# Nanobody candidates against a phosphopantetheine adenylyltransferase

The target is phosphopantetheine adenylyltransferase from a Spirochaetales bacterium, an enzyme of coenzyme A biosynthesis. The binder is a nanobody. Structures and outcomes alike are computed, not measured: each effect is read from a predicted complex, scored where the two proteins meet. Both chains are numbered sequentially from their first residue, not by an antibody scheme.

Target sequence: MSDNNRTAMLPGSFDPPTNGHIDIIERSATLFEKLYVVVADNVQKQPLFTPVERMEMLRTILAEHKNIEVVSYQGLVVDFARTHGVGVMIRGVRALVDFGYEFELAMTNKQLNPDLEVLFMPTSPQFFQLRSSAIKEMAAYGADISPMVPPLVVEMMRKRIKLLTL

Starting binder sequence: QVQLQESGGGLVQAGGSLRLSCAGSGRLSDSYEVAWFRQAPGKEREFVSSIRWGTGKTVYRDSVKGRFTIARDNAANAVYLQMNSLKPEDTAVYYCAAFDLLGPKSYWGQGTQVTVSS

The two are predicted to dock like this:
Amino acid sequence: MSDNNRTAMLPGSFDPPTNGHIDIIERSATLFEKLYVVVADNVQKQPLFTPVERMEMLRTILAEHKNIEVVSYQGLVVDFARTHGVGVMIRGVRALVDFGYEFELAMTNKQLNPDLEVLFMPTSPQFFQLRSSAIKEMAAYGADISPMVPPLVVEMMRKRIKLLTL
Amino acid sequence: QVQLQESGGGLVQAGGSLRLSCAGSGRLSDSYEVAWFRQAPGKEREFVSSIRWGTGKTVYRDSVKGRFTIARDNAANAVYLQMNSLKPEDTAVYYCAAFDLLGPKSYWGQGTQVTVSS
Repeated sequence: MSDNNRTAMLPGSFDPPTNGHIDIIERSATLFEKLYVVVADNVQKQPLFTPVERMEMLRTILAEHKNIEVVSYQGLVVDFARTHGVGVMIRGVRALVDFGYEFELAMTNKQLNPDLEVLFMPTSPQFFQLRSSAIKEMAAYGADISPMVPPLVVEMMRKRIKLLTL
Repeated sequence: QVQLQESGGGLVQAGGSLRLSCAGSGRLSDSYEVAWFRQAPGKEREFVSSIRWGTGKTVYRDSVKGRFTIARDNAANAVYLQMNSLKPEDTAVYYCAAFDLLGPKSYWGQGTQVTVSS
């Protein structure tokens, strides 16, 4: 029997990493022997941060977790799972309205890789509304986003938004 | 509401040590994350280190890891930054900030100067 059900992946854009992302990642790391945090390299047209920048932020934030490996990946997440021996993909769910989309995506992924199980993890209540796109928009209008992102990300967001609005 | 007061800055020779303190006037609770930032003359403010009050989880920027240690003291309602093996490039105004993860508010101190001479 393969031990790939002891290895999970958690894909996302992480642009930027939010406190909601970190919450789901750290909770998942307690459940599995190994967790890949997979930065999507080819999903966004105009990311706020490069994949390398996003990986570096996540590695710094998650440095205490010895069972977490942060990587970037171009391609289908089911192919990543196949080539890295991943048996479980974790999806954060913020609200019931998002579940329909996530369920359909999970069914598609299961057809493409029947050996990959999808687990849904609800976000902690305090992070319910933390969408990266909303945080970017709030920051662009000068709203205080500092409680929504890890402290390392606060200054990186401020600097990046300042450069884009010059 | 929380008011933050930094102290412990000063002038020190390269290789020396300083301990910065960040004392809160309001109780720092499990929902707070406390961080140190610094700003050198002519540079943008940058993250140094943080600690989650409730869990003790710490984060360090790479350039200070192994030299700086952040710690909380619940009884003193304070966060400390022990800075060892100081370098001239650590010269900056150091700011303490507290972020309430349950609320929309952030709180900032006024800063304390650290100067490292060669």

In the starting model, the middle of the interface is greasy. Binder Glu33, Ala35, Phe37, Phe47, Ser50 and Phe99 all pack on target Pro151, and Phe99 also reaches target Ser146. Charge surrounds this patch: binder Glu44 pairs with target Arg158 and Lys162, binder Arg45 with target Glu155, and binder Lys57 with target Glu26. In the third binding loop (CDR3), binder Ser106 hydrogen-bonds to target Asp144.

Each candidate below is built on the reference, meaning the best design so far, and compared with it.

## 1. Lys105Leu

Binder Lys105 sits in CDR3, making light contact with target Asp144 and Pro147. The mutation swaps its charged chain for a greasy one. From what the model says, Lys105Leu likely diminishes binding, by a plain margin, so the starting design stays the reference. Leu105 keeps only a light touch on Pro147, and binder Arg45 loses its backbone hydrogen bond to target Lys159. A likely reason is that leucine offers no positive charge to the acidic Asp144.

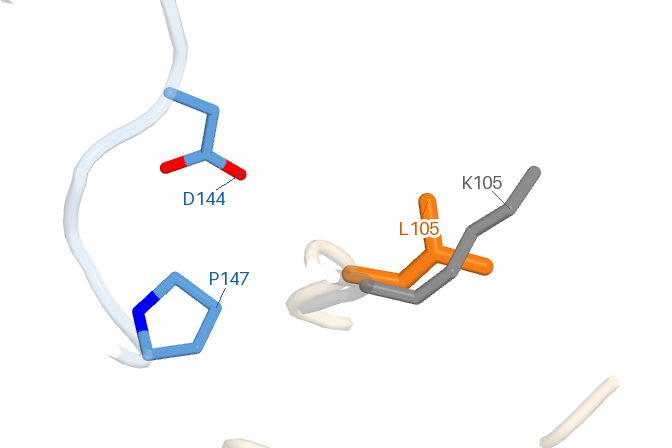
Close-up of Lys105Leu with target Asp144 and Pro147; the old side chain is gray, the new one orange and the target's residues blue. The close-ups each come from a single predicted structure, whose polar contacts are dashed; some don't hold up in repeat predictions, and the text doesn't count them.

## 2. Ser106Asn

Binder Ser106, also in CDR3, hydrogen-bonds to target Asp144. Asparagine is polar too, but larger. With Ser106Asn introduced, the predicted affinity of the binder for the target falls, and by a large amount; the reference is unchanged. The model finds no reliable placement for this variant, so its contacts cannot be read. Perhaps the extra bulk is poorly tolerated here, even though the side chain can still hydrogen-bond.

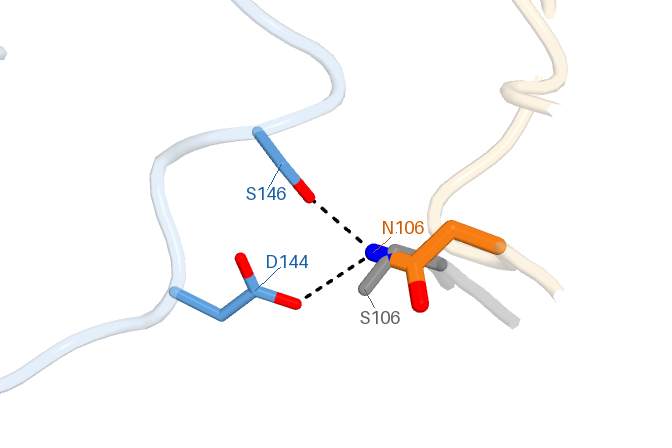
Close-up of Ser106Asn with target Asp144 and Ser146.

## 3. Phe99Met, Leu101Lys, Pro104Leu and Lys105Arg

Four CDR3 mutations arrive together. In the reference, binder Phe99 packs on target Ser146 and Pro151. The other three touch the target only lightly: Leu101 at Asn19, Gln126 and Pro147, and both Pro104 and Lys105 at Asp144 and Pro147. Were the binder to take on all four, the predicted result would be a plain improvement in binding, and this candidate becomes the new reference.

The pose shifts. Met99 now packs on target Pro147 and Pro151, while Lys101 stays lightly against Gln126, and Leu104 and Arg105 against Pro147. Elsewhere, binder Tyr32 gains packing on target Asn19 and Phe127, and binder Phe37 trades Glu155 for Val154. Binder Glu44 and Arg45 lose their packing on Lys159 and Glu155. Methionine keeps a greasy chain against the prolines, which may help, but the gain belongs to the set and cannot be assigned to one mutation.

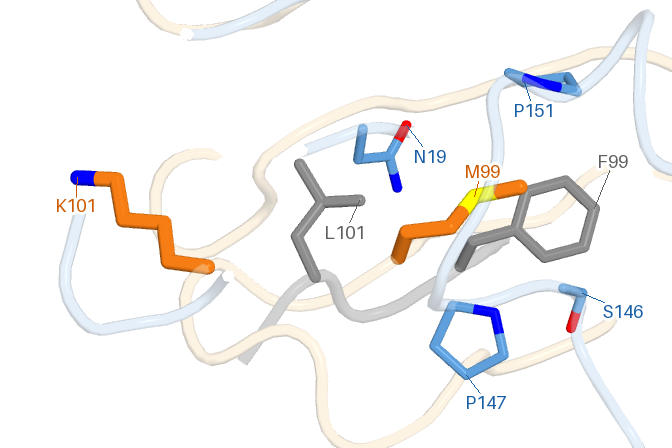
Close-up of Phe99Met and Leu101Lys with target Asn19, Ser146, Pro147 and Pro151.

## 4. Lys57Gly

Binder Lys57 lies in the second binding loop (CDR2), and in the current reference it packs on target His65. Glycine removes the whole side chain. Change: Lys57Gly. Predicted effect on the binder's hold on the target: neither tighter nor looser, so the reference stays. Gly57 only grazes target Glu64, and binder Phe37 loses its packing on Val154. The His65 contact probably contributes little.

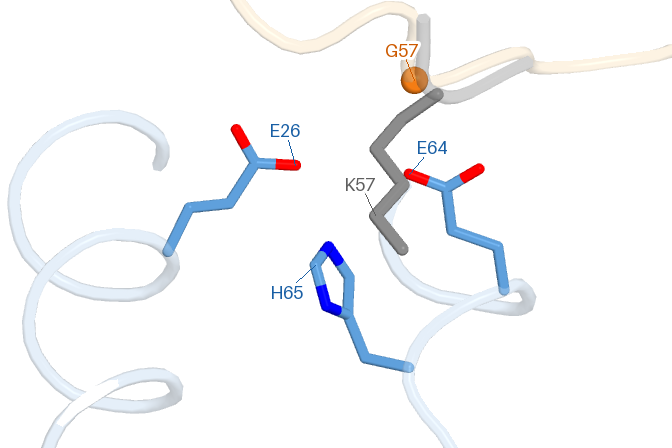
Close-up of Lys57Gly with target Glu26, Glu64 and His65.

## 5. Arg52Ser, Gly56Leu, Lys57Asp and Leu104Phe

Three of these mutations are in CDR2 and one is in CDR3. Binder Arg52 packs on and pairs with target Glu26, and its side chain hydrogen-bonds to the backbone of target Ile61. Gly56 lightly touches Glu64, Lys57 packs on His65, and Leu104 lightly touches Pro147. The quadruple mutant should bind the target far less avidly than the running best, according to the prediction, and it is not carried forward. No trustworthy pose emerges to show new contacts. Removing one positive charge and reversing another near acidic Glu26 and Glu64 may well hurt, though the four effects cannot be separated.

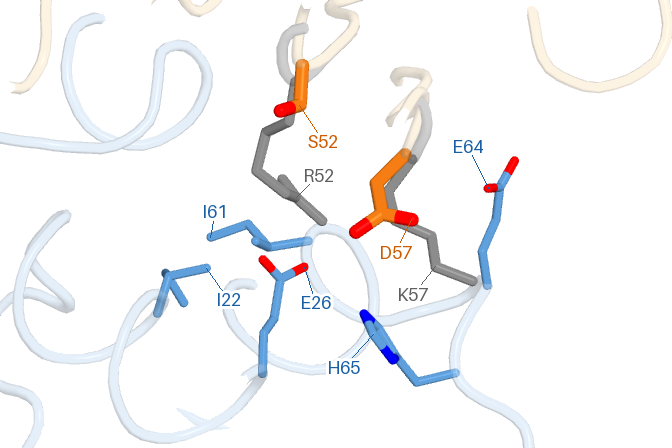
Close-up of Arg52Ser and Lys57Asp, the variant laid onto the earlier design's pose, with target Ile22, Glu26, Ile61, Glu64 and His65.

## 6. Gly103Pro

Binder Gly103, in CDR3, lightly touches target Gln126 and Pro147. Proline is a much stiffer residue. From what the model says, Gly103Pro likely enhances binding, by a plain margin, and it joins the reference.

Pro103 itself has no lasting contact with the target. Around it, binder Lys57 regains a salt bridge with target Glu26 and binder Glu44 packs on Lys162, while binder Arg45 comes near the like-charged Arg158. Binder Tyr32 loses Asn19 and Phe127, and Arg52 loses its packing on Glu26. The benefit may come from a stiffer loop, since residue 103 gains no contact of its own.

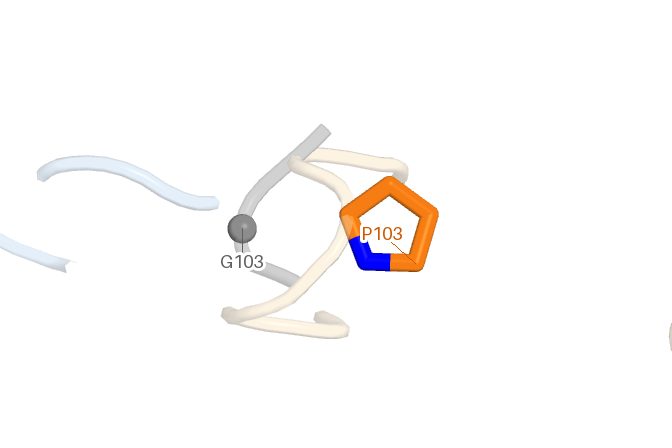
Close-up of Gly103Pro, the old binder laid onto the new pose, with no target residue close enough to be drawn.

## 7. Glu33Gly, Ala35Thr, Met99Gln and Asp100Glu

Binder Glu33 and Ala35, in the first binding loop (CDR1), both pack on target Pro151. In CDR3, Met99 packs on Ser146 and Pro147, and Asp100 lightly touches Pro147. With all four mutations introduced, the predicted affinity of the binder for the target falls steeply, and the reference holds. The variant's placement is too uncertain to give contacts. Putting polar glutamine in place of greasy Met99 is one plausible cause, but the blame may be shared.

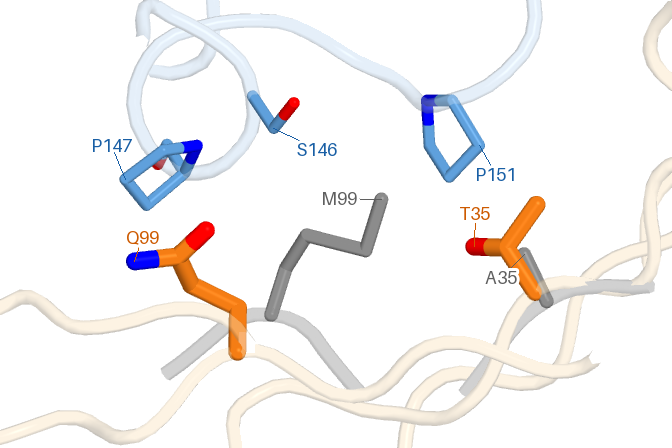
Close-up of Met99Gln and Ala35Thr, the variant laid onto the earlier design's pose, with target Ser146, Pro147 and Pro151.

## 8. Leu104Trp

In the current reference, binder Leu104 packs on target Pro147 and Met148. Tryptophan is larger and aromatic. Were the binder to take on Leu104Trp, the predicted result would be no real change in binding, and leucine stays. Trp104 keeps both contacts, adds packing on target Leu130, and its side chain hydrogen-bonds to the backbone of Gln126. The contacts do not explain why these additions bring no gain.

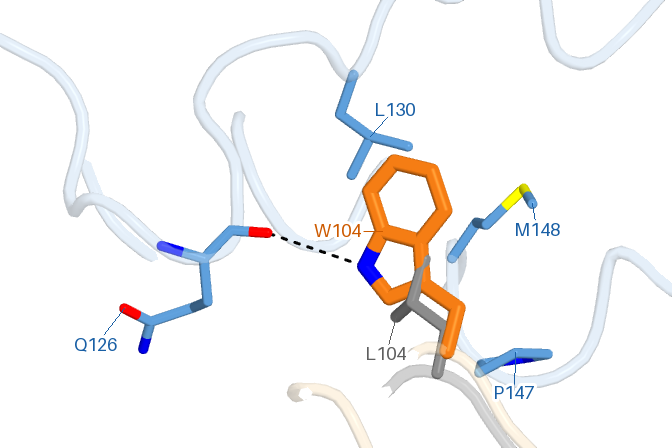
Close-up of Leu104Trp with target Gln126, Leu130, Pro147 and Met148.

## 9. Lys57Arg

Binder Lys57 now pairs with target Glu26 and packs on His65. Arginine keeps the positive charge on a larger side chain. Change: Lys57Arg. Predicted effect on the binder's hold on the target: about the same, so the reference stands. Arg57 still packs on His65 but pairs with Glu64 instead of Glu26. One acidic partner seems to replace the other at little cost.

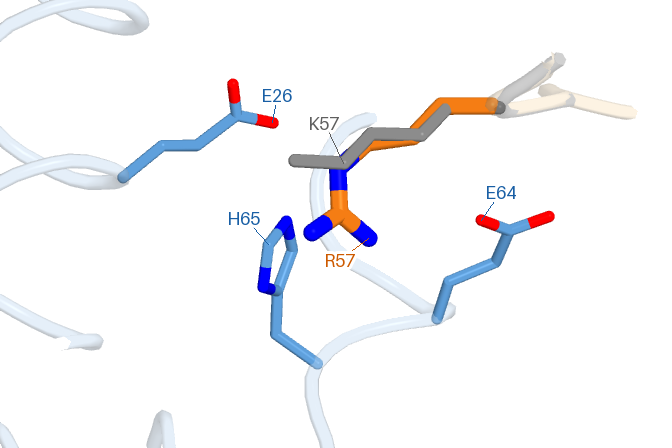
Close-up of Lys57Arg with target Glu26, Glu64 and His65.

## 10. Arg52His, Lys57Asn, Asp100Tyr and Leu104Ile

Binder Arg52 and Lys57 both pair with target Glu26, and Lys57 also packs on His65. Asp100 lightly touches Pro147, while Leu104 packs on Pro147 and Met148. This quadruple mutant should bind the target much less avidly than the running best, by the model's estimate, and it is set aside. Again no dependable pose is available. Weakening the positive charge opposite Glu26 is a possible cause, but the combination hides each mutation's share.

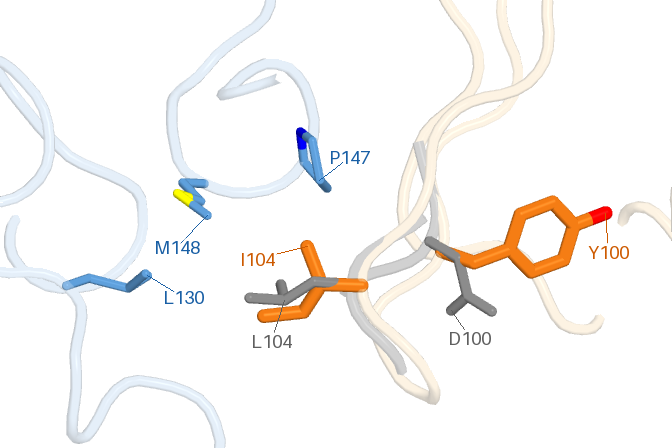
Close-up of Leu104Ile and Asp100Tyr, the variant laid onto the earlier design's pose, with target Leu130, Pro147 and Met148.

## 11. Leu104Val

Binder Leu104 packs on target Pro147 and Met148, and valine is a slightly smaller greasy residue. From what the model says, Leu104Val likely diminishes binding, by a plain margin, and leucine is kept. Val104 packs on the same two residues, so the list of contacts shows no loss. Its smaller greasy surface may simply cover them less well.

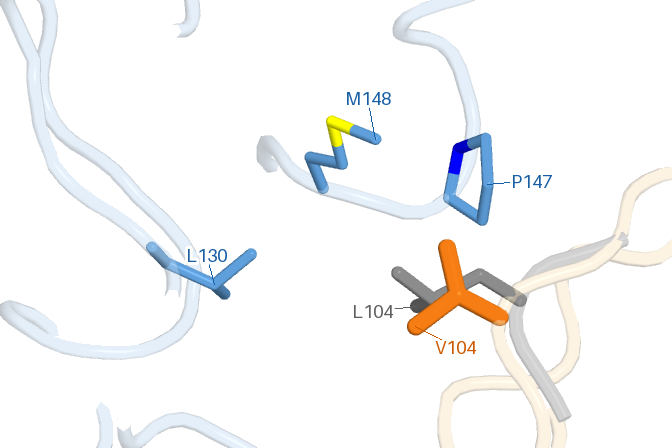
Close-up of Leu104Val with target Leu130, Pro147 and Met148.

## 12. Met99Thr

Binder Met99 packs on target Ser146 and Pro147. Threonine is shorter and more polar. With Met99Thr introduced, the predicted affinity of the binder for the target drops plainly, and the reference is unchanged. Thr99 touches the same two residues, and binder Ser106 even gains a hydrogen bond to Ser146. The likely cost is the loss of greasy surface at position 99.

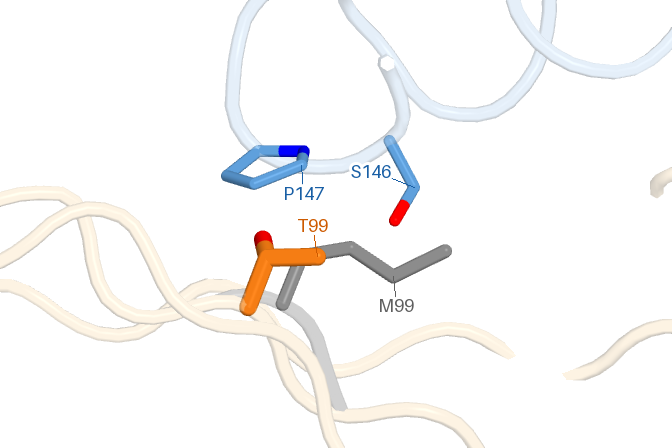
Close-up of Met99Thr with target Ser146 and Pro147.

## 13. Lys57Ser

Binder Lys57 pairs with target Glu26 and packs on His65; serine is small and uncharged. Were the binder to take on Lys57Ser, the prediction would be roughly unchanged binding, and lysine remains. Ser57 gives up both contacts and hydrogen-bonds to target Glu64. The salt bridge from position 57 therefore looks dispensable.

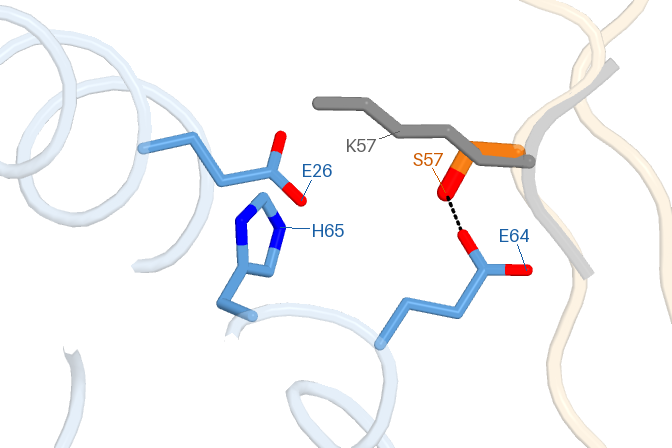
Close-up of Lys57Ser with target Glu26, Glu64 and His65.

## 14. Ala35Phe, Lys57Arg, Lys101Gln and Ser106His

Binder Ala35 packs on target Pro151, Lys57 pairs with Glu26 and packs on His65, Lys101 packs on Phe127, and Ser106 hydrogen-bonds to Asp144. Change: all four together. Predicted effect on the binder's hold on the target: much looser, so the reference stays.

The binder settles in a different pose. Phe35 packs on target Met138 and Met148, Arg57 has no lasting contact, and Gln101 packs on and hydrogen-bonds to Ser146. His106 packs on Gln126, Phe127 and Pro147 and hydrogen-bonds at Gln126 and Pro147. The large residues replacing small Ala35 and Ser106 may not fit the original pose, but the mutations are not separated.

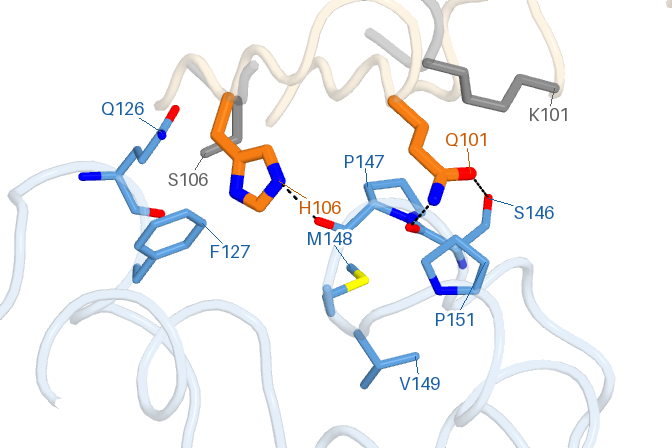
Close-up of Ser106His and Lys101Gln, the old binder laid onto the new pose, with target Gln126, Phe127, Ser146, Pro147, Met148, Val149 and Pro151.

## 15. Ser50Thr, Arg52Thr, Lys57Arg and Leu104Ser

Binder Ser50 packs on target Pro151, Arg52 and Lys57 pair with Glu26, Lys57 also packs on His65, and Leu104 packs on Pro147 and Met148. This mutant should bind the target far less avidly than the running best, the model suggests, and it goes no further. Thr50 and Arg57 keep the old contacts, but Thr52 has none that last, Ser104 holds only Pro147, and binder Glu33 loses Pro151. Losing the charge at 52 and the greasy chain at 104 may both contribute.

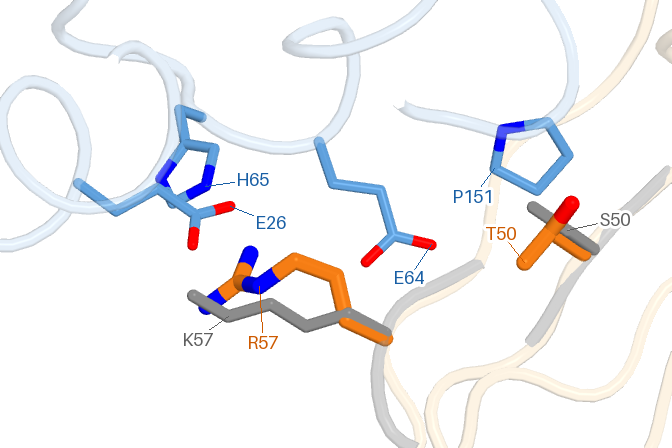
Close-up of Lys57Arg and Ser50Thr with target Glu26, Glu64, His65 and Pro151.

## 16. Arg52Ser

Here binder Arg52, which pairs with target Glu26, changes alone. From what the model says, Arg52Ser likely diminishes binding, and severely, so arginine stays. Ser52 makes no lasting contact and the pose shifts. Binder Glu44 loses its packing on Lys162, and binder Phe47 loses its backbone hydrogen bond to Glu155. Serine has no charge to offer Glu26, which probably explains much of the loss.

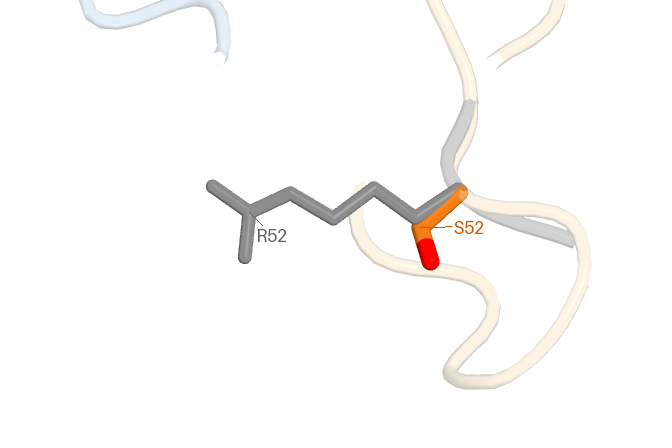
Close-up of Arg52Ser, the old binder laid onto the new pose, with no target residue close enough to be drawn.

## The best design

The overall best is the reference after Gly103Pro. It carries Phe99Met, Leu101Lys, Gly103Pro, Pro104Leu and Lys105Arg, and is predicted to bind far better than the starting design.

Final binder sequence: QVQLQESGGGLVQAGGSLRLSCAGSGRLSDSYEVAWFRQAPGKEREFVSSIRWGTGKTVYRDSVKGRFTIARDNAANAVYLQMNSLKPEDTAVYYCAAMDKLPLRSYWGQGTQVTVSS

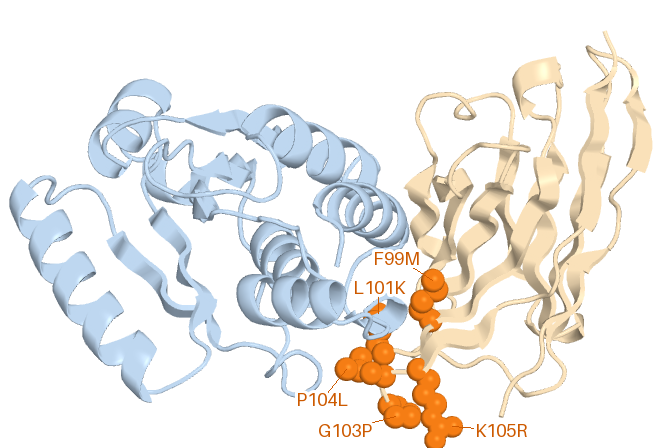
The whole final complex, target pale blue and binder pale orange, with the side chains that differ from the start as orange spheres.

## What this target wants from a binder

The predictions favor a greasy center with well-placed charge around it. Target Pro147, Met148 and Pro151 call for greasy side chains. At binder position 99, methionine is favored over threonine. At 104, leucine and tryptophan look equivalent and valine looks weaker, so a fairly large greasy residue seems best.

Target Glu26 calls for a positive charge from binder Arg52. Serine alone there is predicted to be very costly, and every combination that replaces this arginine also does badly. Position 57 is more forgiving: lysine, arginine, serine and glycine score about the same, while aspartate and asparagine appear only in failing combinations and remain unresolved.

Near target Asp144, binder Ser106 is best left small, since asparagine is predicted to be very harmful and histidine appears only in a poor combination. At 105, a positive charge looks safer than leucine, though arginine is tested only within a favorable set. Proline at 103 is favored over glycine despite making no lasting contact of its own. Binder Glu33 and Ala35 are best left alone for now, because they change only in combinations that do badly.